The starting design is an antibody Fv that sits against the phosphocarrier protein HPr from Eubacteriales.

The target sequence: MTTRKVIAADIESRYEAPGAELVRIACQFQSRIMLKSGDMHINAKSIMGMMAFRPSKGMEIEITAEGDDEEEAVIGIEAFLKNDQVR

The starting design: VH: QVQLQQSGPRLVRPSQTLSLTCAISGDSISSSPYAWSWIRQSPSRGLEWLGRTFYYYPWYNDYAVSVKSRITVNPDTSRNQFTLQLNSVTPEDTALYYCAREEFGNNLNGTYLAYWGQGTLVTVSS VL: QSALTQPASVSGSPGQSITISCTGTSSFDIGYYAVSWYQQHPDKAPKVLLYEDSKRPSGVSSRFSGSKSGNTASLTISGLQAEDQADYHCSSFDDDMLIVFGGGTKLTVL

Every structure here is computed, and every verdict on binding comes from a prediction about the interface, not from a measurement. HC and LC mark the antibody's heavy and light chains, each numbered sequentially, and residues with neither label belong to HPr.

The heavy chain makes most of the contact, around a helix bearing Ile47, Met48, Met51 and Ala52. HC Phe54, HC Tyr56 and HC Phe104 cover this hydrophobic patch, joined by HC Ala35, HC Arg52 and HC Tyr60. Nearby, HC Tyr57 rests on Glu16 and Ala17, and HC Leu108 reaches Met40 and Ala52. LC Tyr32 meets His41, while LC Asp95 forms a salt bridge with Arg32. Each design is made from the best so far, which we call the incumbent, and is compared with it.

## Design 1: HC 54

We begin with HC Phe54 to Lys, and predicted affinity decreases. The ring lies against Ile47, Met48 and Met51, whereas lysine reaches only the methionines. HC Tyr56 also loses Gly19, and HC Tyr57 loses Glu16. A charge is probably unwelcome among these nonpolar side chains.

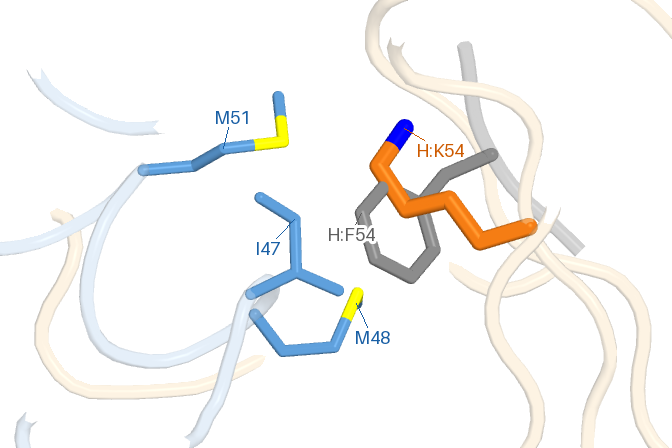
HC Phe54 to Lys beside Ile47, Met48 and Met51, with the old side chain gray, the new one orange and target residues blue. Dashes in these pictures mark polar contacts in a single prediction; some don't hold up in repeat predictions, and the text doesn't count them.

## Design 2: HC 52 and HC 108

Next, HC Arg52 to Asn comes with HC Leu108 to Ile. Predicted binding is essentially unchanged. Asparagine gives up the contact with Met48, and isoleucine leaves Ala52 and only grazes Met40. Those contacts seem dispensable here, though neither substitution is tested alone.

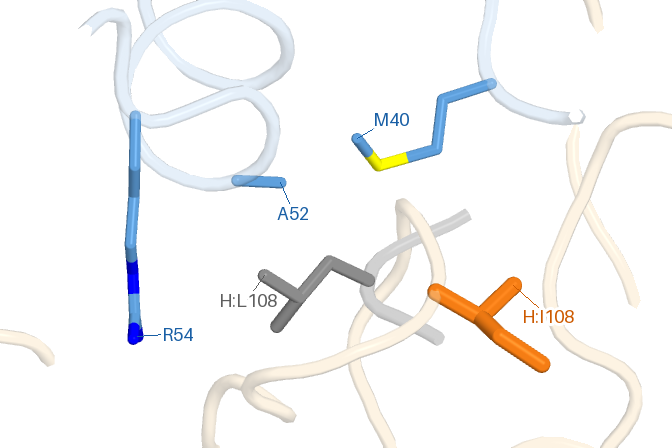
HC Leu108 to Ile, with Met40, Ala52 and Arg54.

## Design 3: HC 104

With HC Phe104 to Tyr, in CDR-H3, the predicted effect is neutral. Tyrosine drops Met51 but stays on Met48 and Ala52, so a similar ring apparently serves about as well.

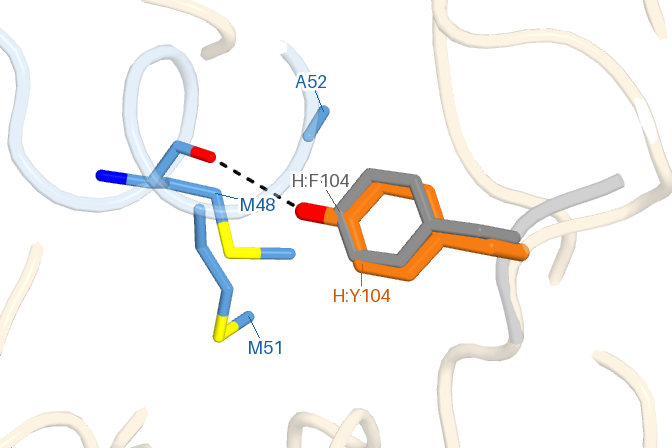
HC Phe104 to Tyr, with Met48, Met51 and Ala52.

## Design 4: LC 95

Changing LC Asp95 to Glu leaves predicted affinity about level. The longer acid still pairs with the positive charge of Arg32. Elsewhere, HC Tyr57 slips off Glu16 at no evident cost.

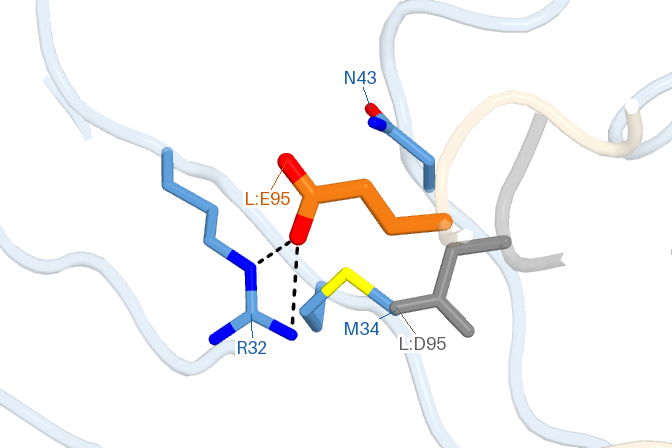
LC Asp95 to Glu, with Arg32, Met34 and Asn43.

## Design 5: HC 57

Now take HC Tyr57 to Leu. Predicted binding is about the same. Where the ring rests on Glu16 and Ala17, leucine merely brushes them, suggesting that close packing on this target loop adds little.

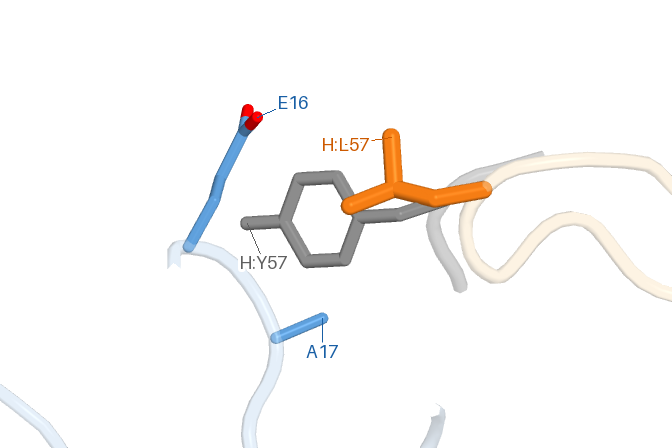
HC Tyr57 to Leu, beside Glu16 and Ala17.

## Design 6: HC 54

For HC Phe54 to Val, the predicted effect is neutral. Like lysine, valine keeps Met48 and Met51 and loses Ile47. That lost contact alone therefore cannot explain the lysine result, and nonpolar character looks more important here than ring size.

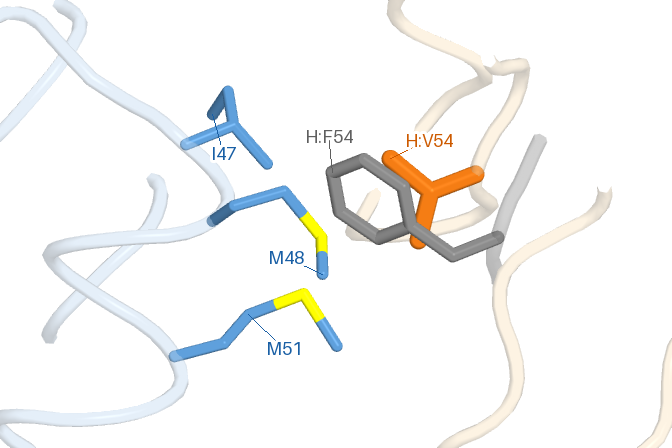
HC Phe54 to Val, with Ile47, Met48 and Met51.

## Design 7: HC 29

In CDR-H1, HC Ile29 to Val makes no appreciable difference to predicted affinity. Neither residue has a lasting contact with HPr, and the accompanying separation of HC Tyr56 from Gly19 appears tolerable.

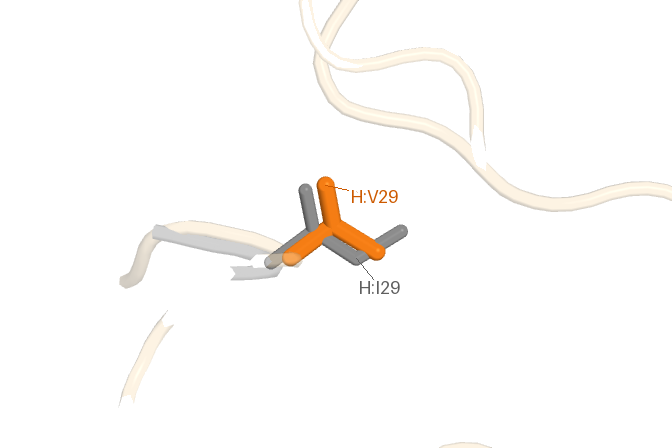
HC Ile29 to Val, with the old binder overlaid on the new pose and no target residue near enough to draw.

## Design 8: LC 33

After LC Tyr33 to Ser, predicted binding is effectively unchanged. The tyrosine only skims Met34 and His41, so there is probably little to lose when serine falls short of both.

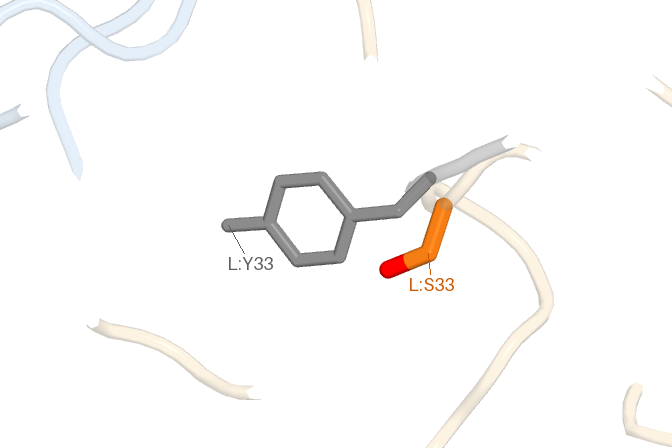
LC Tyr33 to Ser, with the old binder overlaid on the new pose and no target residue in range.

## Design 9: HC 56 and HC 109

This design combines HC Tyr56 to Arg with HC Asn109 to Asp, and is expected to be a weaker binder. The tyrosine spans Gly19, Ala20, Ile47 and Met51, but arginine retains only Met51. HC Ala35, HC Tyr57 and HC Leu108 also lose contacts, while HC 109 has no persistent partner before or after. Losing the ring is a plausible cause, but the substitutions cannot be separated. The start remains the incumbent.

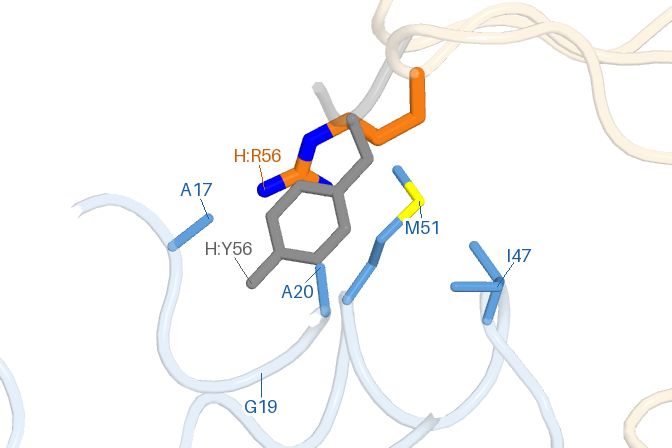
HC Tyr56 to Arg, with Ala17, Gly19, Ala20, Ile47 and Met51.

## Design 10: LC 98

With LC Leu98 to Arg, in CDR-L3, predicted affinity increases. Neither side chain steadily touches HPr, and elsewhere HC Ala35 loses Met48 and HC Tyr57 loses Glu16. The contacts do not explain the gain. We carry LC Arg98 forward in the new incumbent.

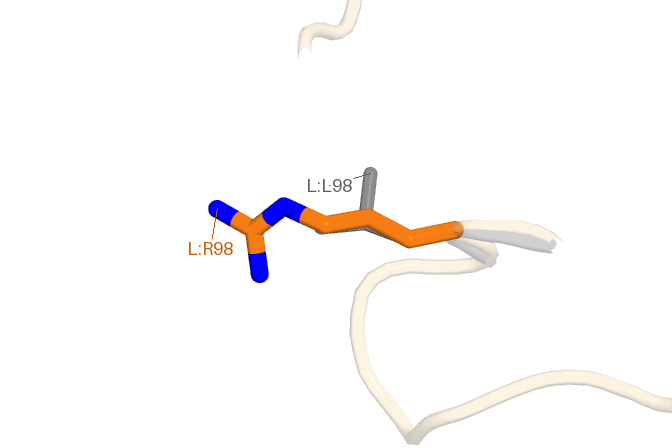
LC Leu98 to Arg, with the old binder overlaid on the new pose and no target residue near enough to draw.

## Design 11: HC 104

Next is HC Phe104 to Pro, and the predicted effect is negative. In this incumbent the ring covers Met48, Gly49 and Ala52. Proline holds none of them, although HC Ala35 regains Met48. The lost packing is a likely cause, and proline may also constrain the loop.

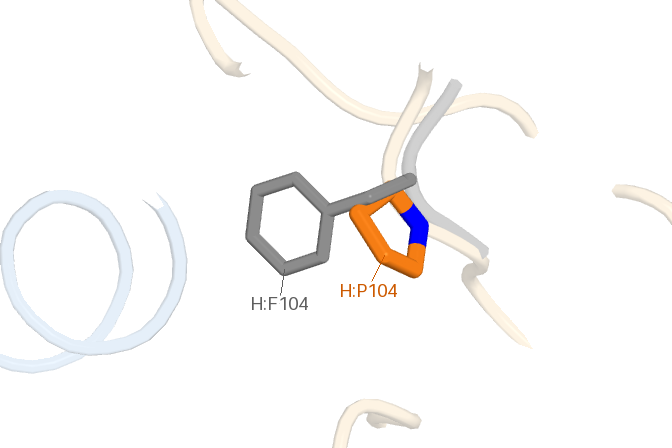
HC Phe104 to Pro, with the old binder overlaid on the new pose and no target residue in range.

## Design 12: LC 98

Changing LC Arg98 to Tyr keeps predicted affinity roughly where it is. Tyrosine likewise finds no steady partner, though HC Ala35 picks up Met48, HC Phe104 picks up Met51 and LC Tyr32 picks up His41. A positive charge thus seems unnecessary at this position. The incumbent keeps its arginine.

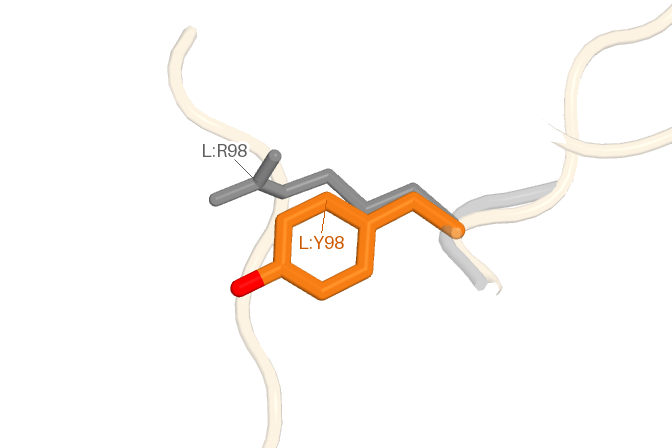
LC Arg98 to Tyr, with the old binder overlaid on the new pose and no target residue close enough to show.

## Design 13: HC 60

Now take HC Tyr60 to Arg. Predicted binding is improved. Both residues lean on Ile47, but nearby HC Tyr56 gains contact with Ala17 and a hydrogen bond to the Gly19 backbone. The benefit may be indirect, with arginine letting that tyrosine settle better. HC Arg60 joins the incumbent.

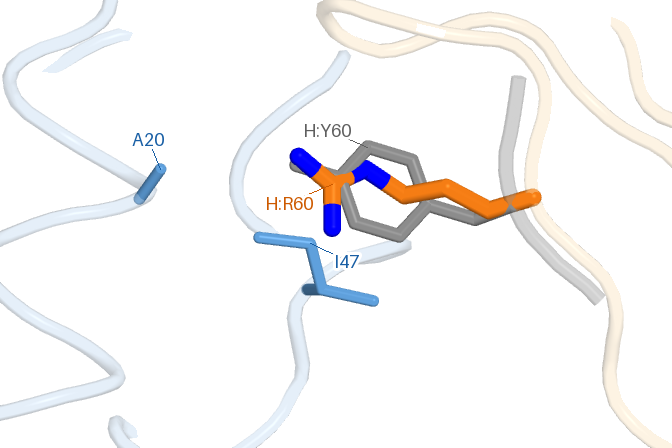
HC Tyr60 to Arg, beside Ala20 and Ile47.

## Design 14: HC 104

The design with HC Phe104 to Ile is expected to be a much weaker binder. Phenylalanine now spans Met48, Gly49, Met51 and Ala52, whereas isoleucine reaches only Ala52. HC Ala35 returns to Met48 without making up the loss. Taken with tyrosine and proline, this suggests that the helix favors a broad aromatic ring, and that hydrophobicity alone is insufficient.

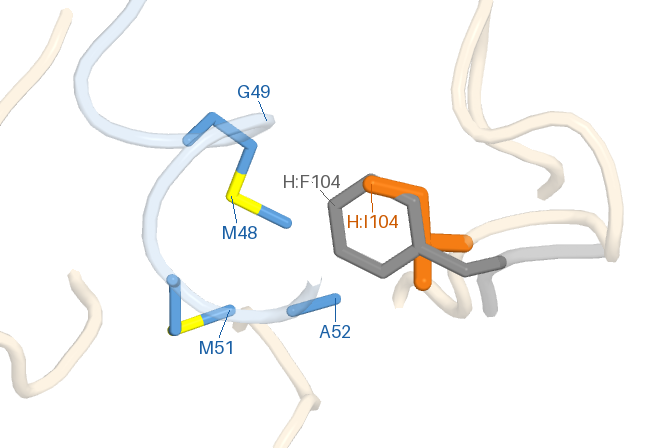
HC Phe104 to Ile, with Met48, Gly49, Met51 and Ala52.

## Design 15: HC 56

With HC Tyr56 to His, predicted binding is reduced. Histidine keeps Ile47 and Met51 but gives up Ala17, Gly19, Ala20 and Met50, along with the backbone hydrogen bond. HC Tyr57 also leaves Ala17, while HC Ala35 gains Met48. The smaller ring probably cannot bridge the two target helices as tyrosine does.

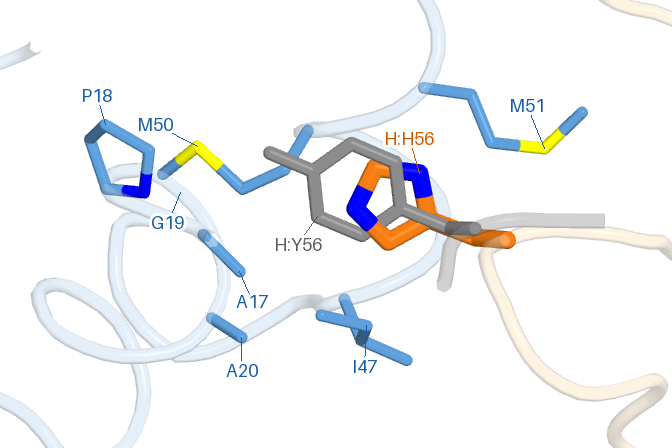
HC Tyr56 to His, with Ala17, Pro18, Gly19, Ala20, Ile47, Met50 and Met51.

## Design 16: HC 113 and LC 33

Here HC Leu113 to Phe comes with LC Tyr33 to Asn, and the predicted effect is positive. HC 113 has no lasting target contact in either form. The light chain loses the incumbent's hydrogen bonds from LC Tyr33 to Asn43 and from LC Tyr32 to Arg32 and Glu66. Meanwhile, HC Ala35 gains Met48 and HC Leu108 gains Ile42. Better heavy-chain packing may outweigh the lost bonds, but we cannot credit either substitution alone. Both enter the incumbent.

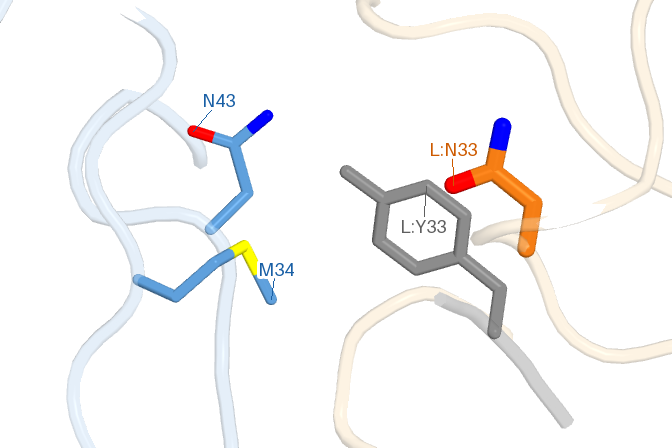
LC Tyr33 to Asn, with Met34 and Asn43.

## Design 17: HC 34

For HC Tyr34 to Lys, predicted affinity holds about steady. Each residue only grazes Met51, which may be why a charge is tolerated here. HC Ala35 loses Met48, a contact that comes and goes without tracking the outcomes.

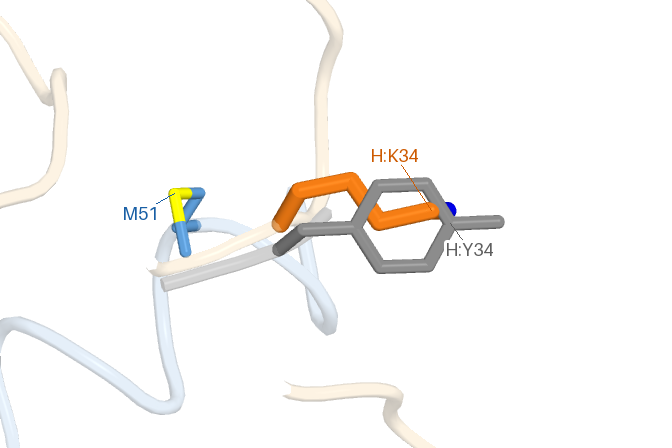
HC Tyr34 to Lys, beside Met51.

## Design 18: HC 34 and HC 109

When HC Tyr34 to Val is paired with HC Asn109 to Ser, predicted affinity decreases. Valine brushes Met51 much as tyrosine does. In the incumbent, HC Asn109 lies against Ile42 and hydrogen-bonds to the Asn43 backbone. Serine loses both interactions and just skims His41, and HC Leu108 comes off Ile42. This points toward HC 109, though the pair does not isolate it. Neither substitution is kept.

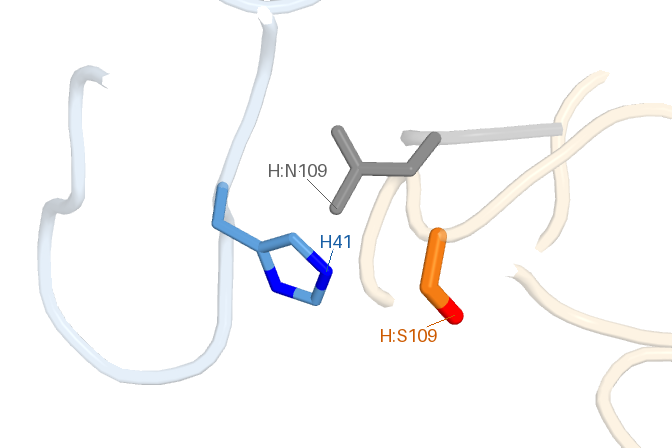
HC Asn109 to Ser near His41, with the old binder overlaid on the new pose.

## The final design and its interface

The best overall is design 16, which is expected to be a far stronger binder than the start. It carries HC Tyr60 to Arg, HC Leu113 to Phe, LC Tyr33 to Asn and LC Leu98 to Arg, and its interface is predicted with confidence.

The final sequence: VH: QVQLQQSGPRLVRPSQTLSLTCAISGDSISSSPYAWSWIRQSPSRGLEWLGRTFYYYPWRNDYAVSVKSRITVNPDTSRNQFTLQLNSVTPEDTALYYCAREEFGNNLNGTYFAYWGQGTLVTVSS VL: QSALTQPASVSGSPGQSITISCTGTSSFDIGYNAVSWYQQHPDKAPKVLLYEDSKRPSGVSSRFSGSKSGNTASLTISGLQAEDQADYHCSSFDDDMRIVFGGGTKLTVL

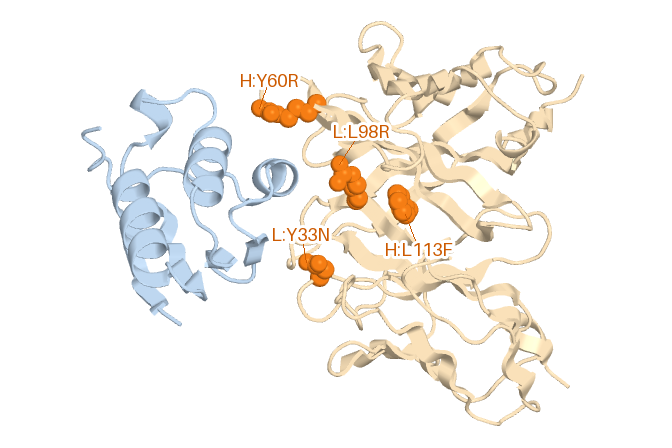
The whole final complex, with HPr pale blue, the antibody pale orange and side chains that differ from the start as orange spheres.

So what does HPr want from a binder? The predictions favor nonpolar cover over the helix from Ile47 to Ala52. That means an aromatic ring at HC 104, either phenylalanine or tyrosine, and a hydrophobic residue at HC 54, where valine suffices. At HC 56 they favor tyrosine, which reaches across to the Gly19 backbone, with arginine nearby at HC 60.

Beside this patch, the final model lays CDR-H3 along the strand from Met40 to Asn43. HC Asn106 and HC Leu108 make backbone hydrogen bonds with His41, and HC Asn109 bonds to the Asn43 backbone. An acid at LC 95 pairs with Arg32. Away from direct contact, the predictions prefer arginine or tyrosine to leucine at LC 98, and favor HC Phe113 with LC Asn33 as a pair.

They argue against lysine at HC 54, histidine at HC 56, and proline or isoleucine at HC 104. Arginine at HC 56 and serine at HC 109 also call for caution, although each is seen only alongside another substitution.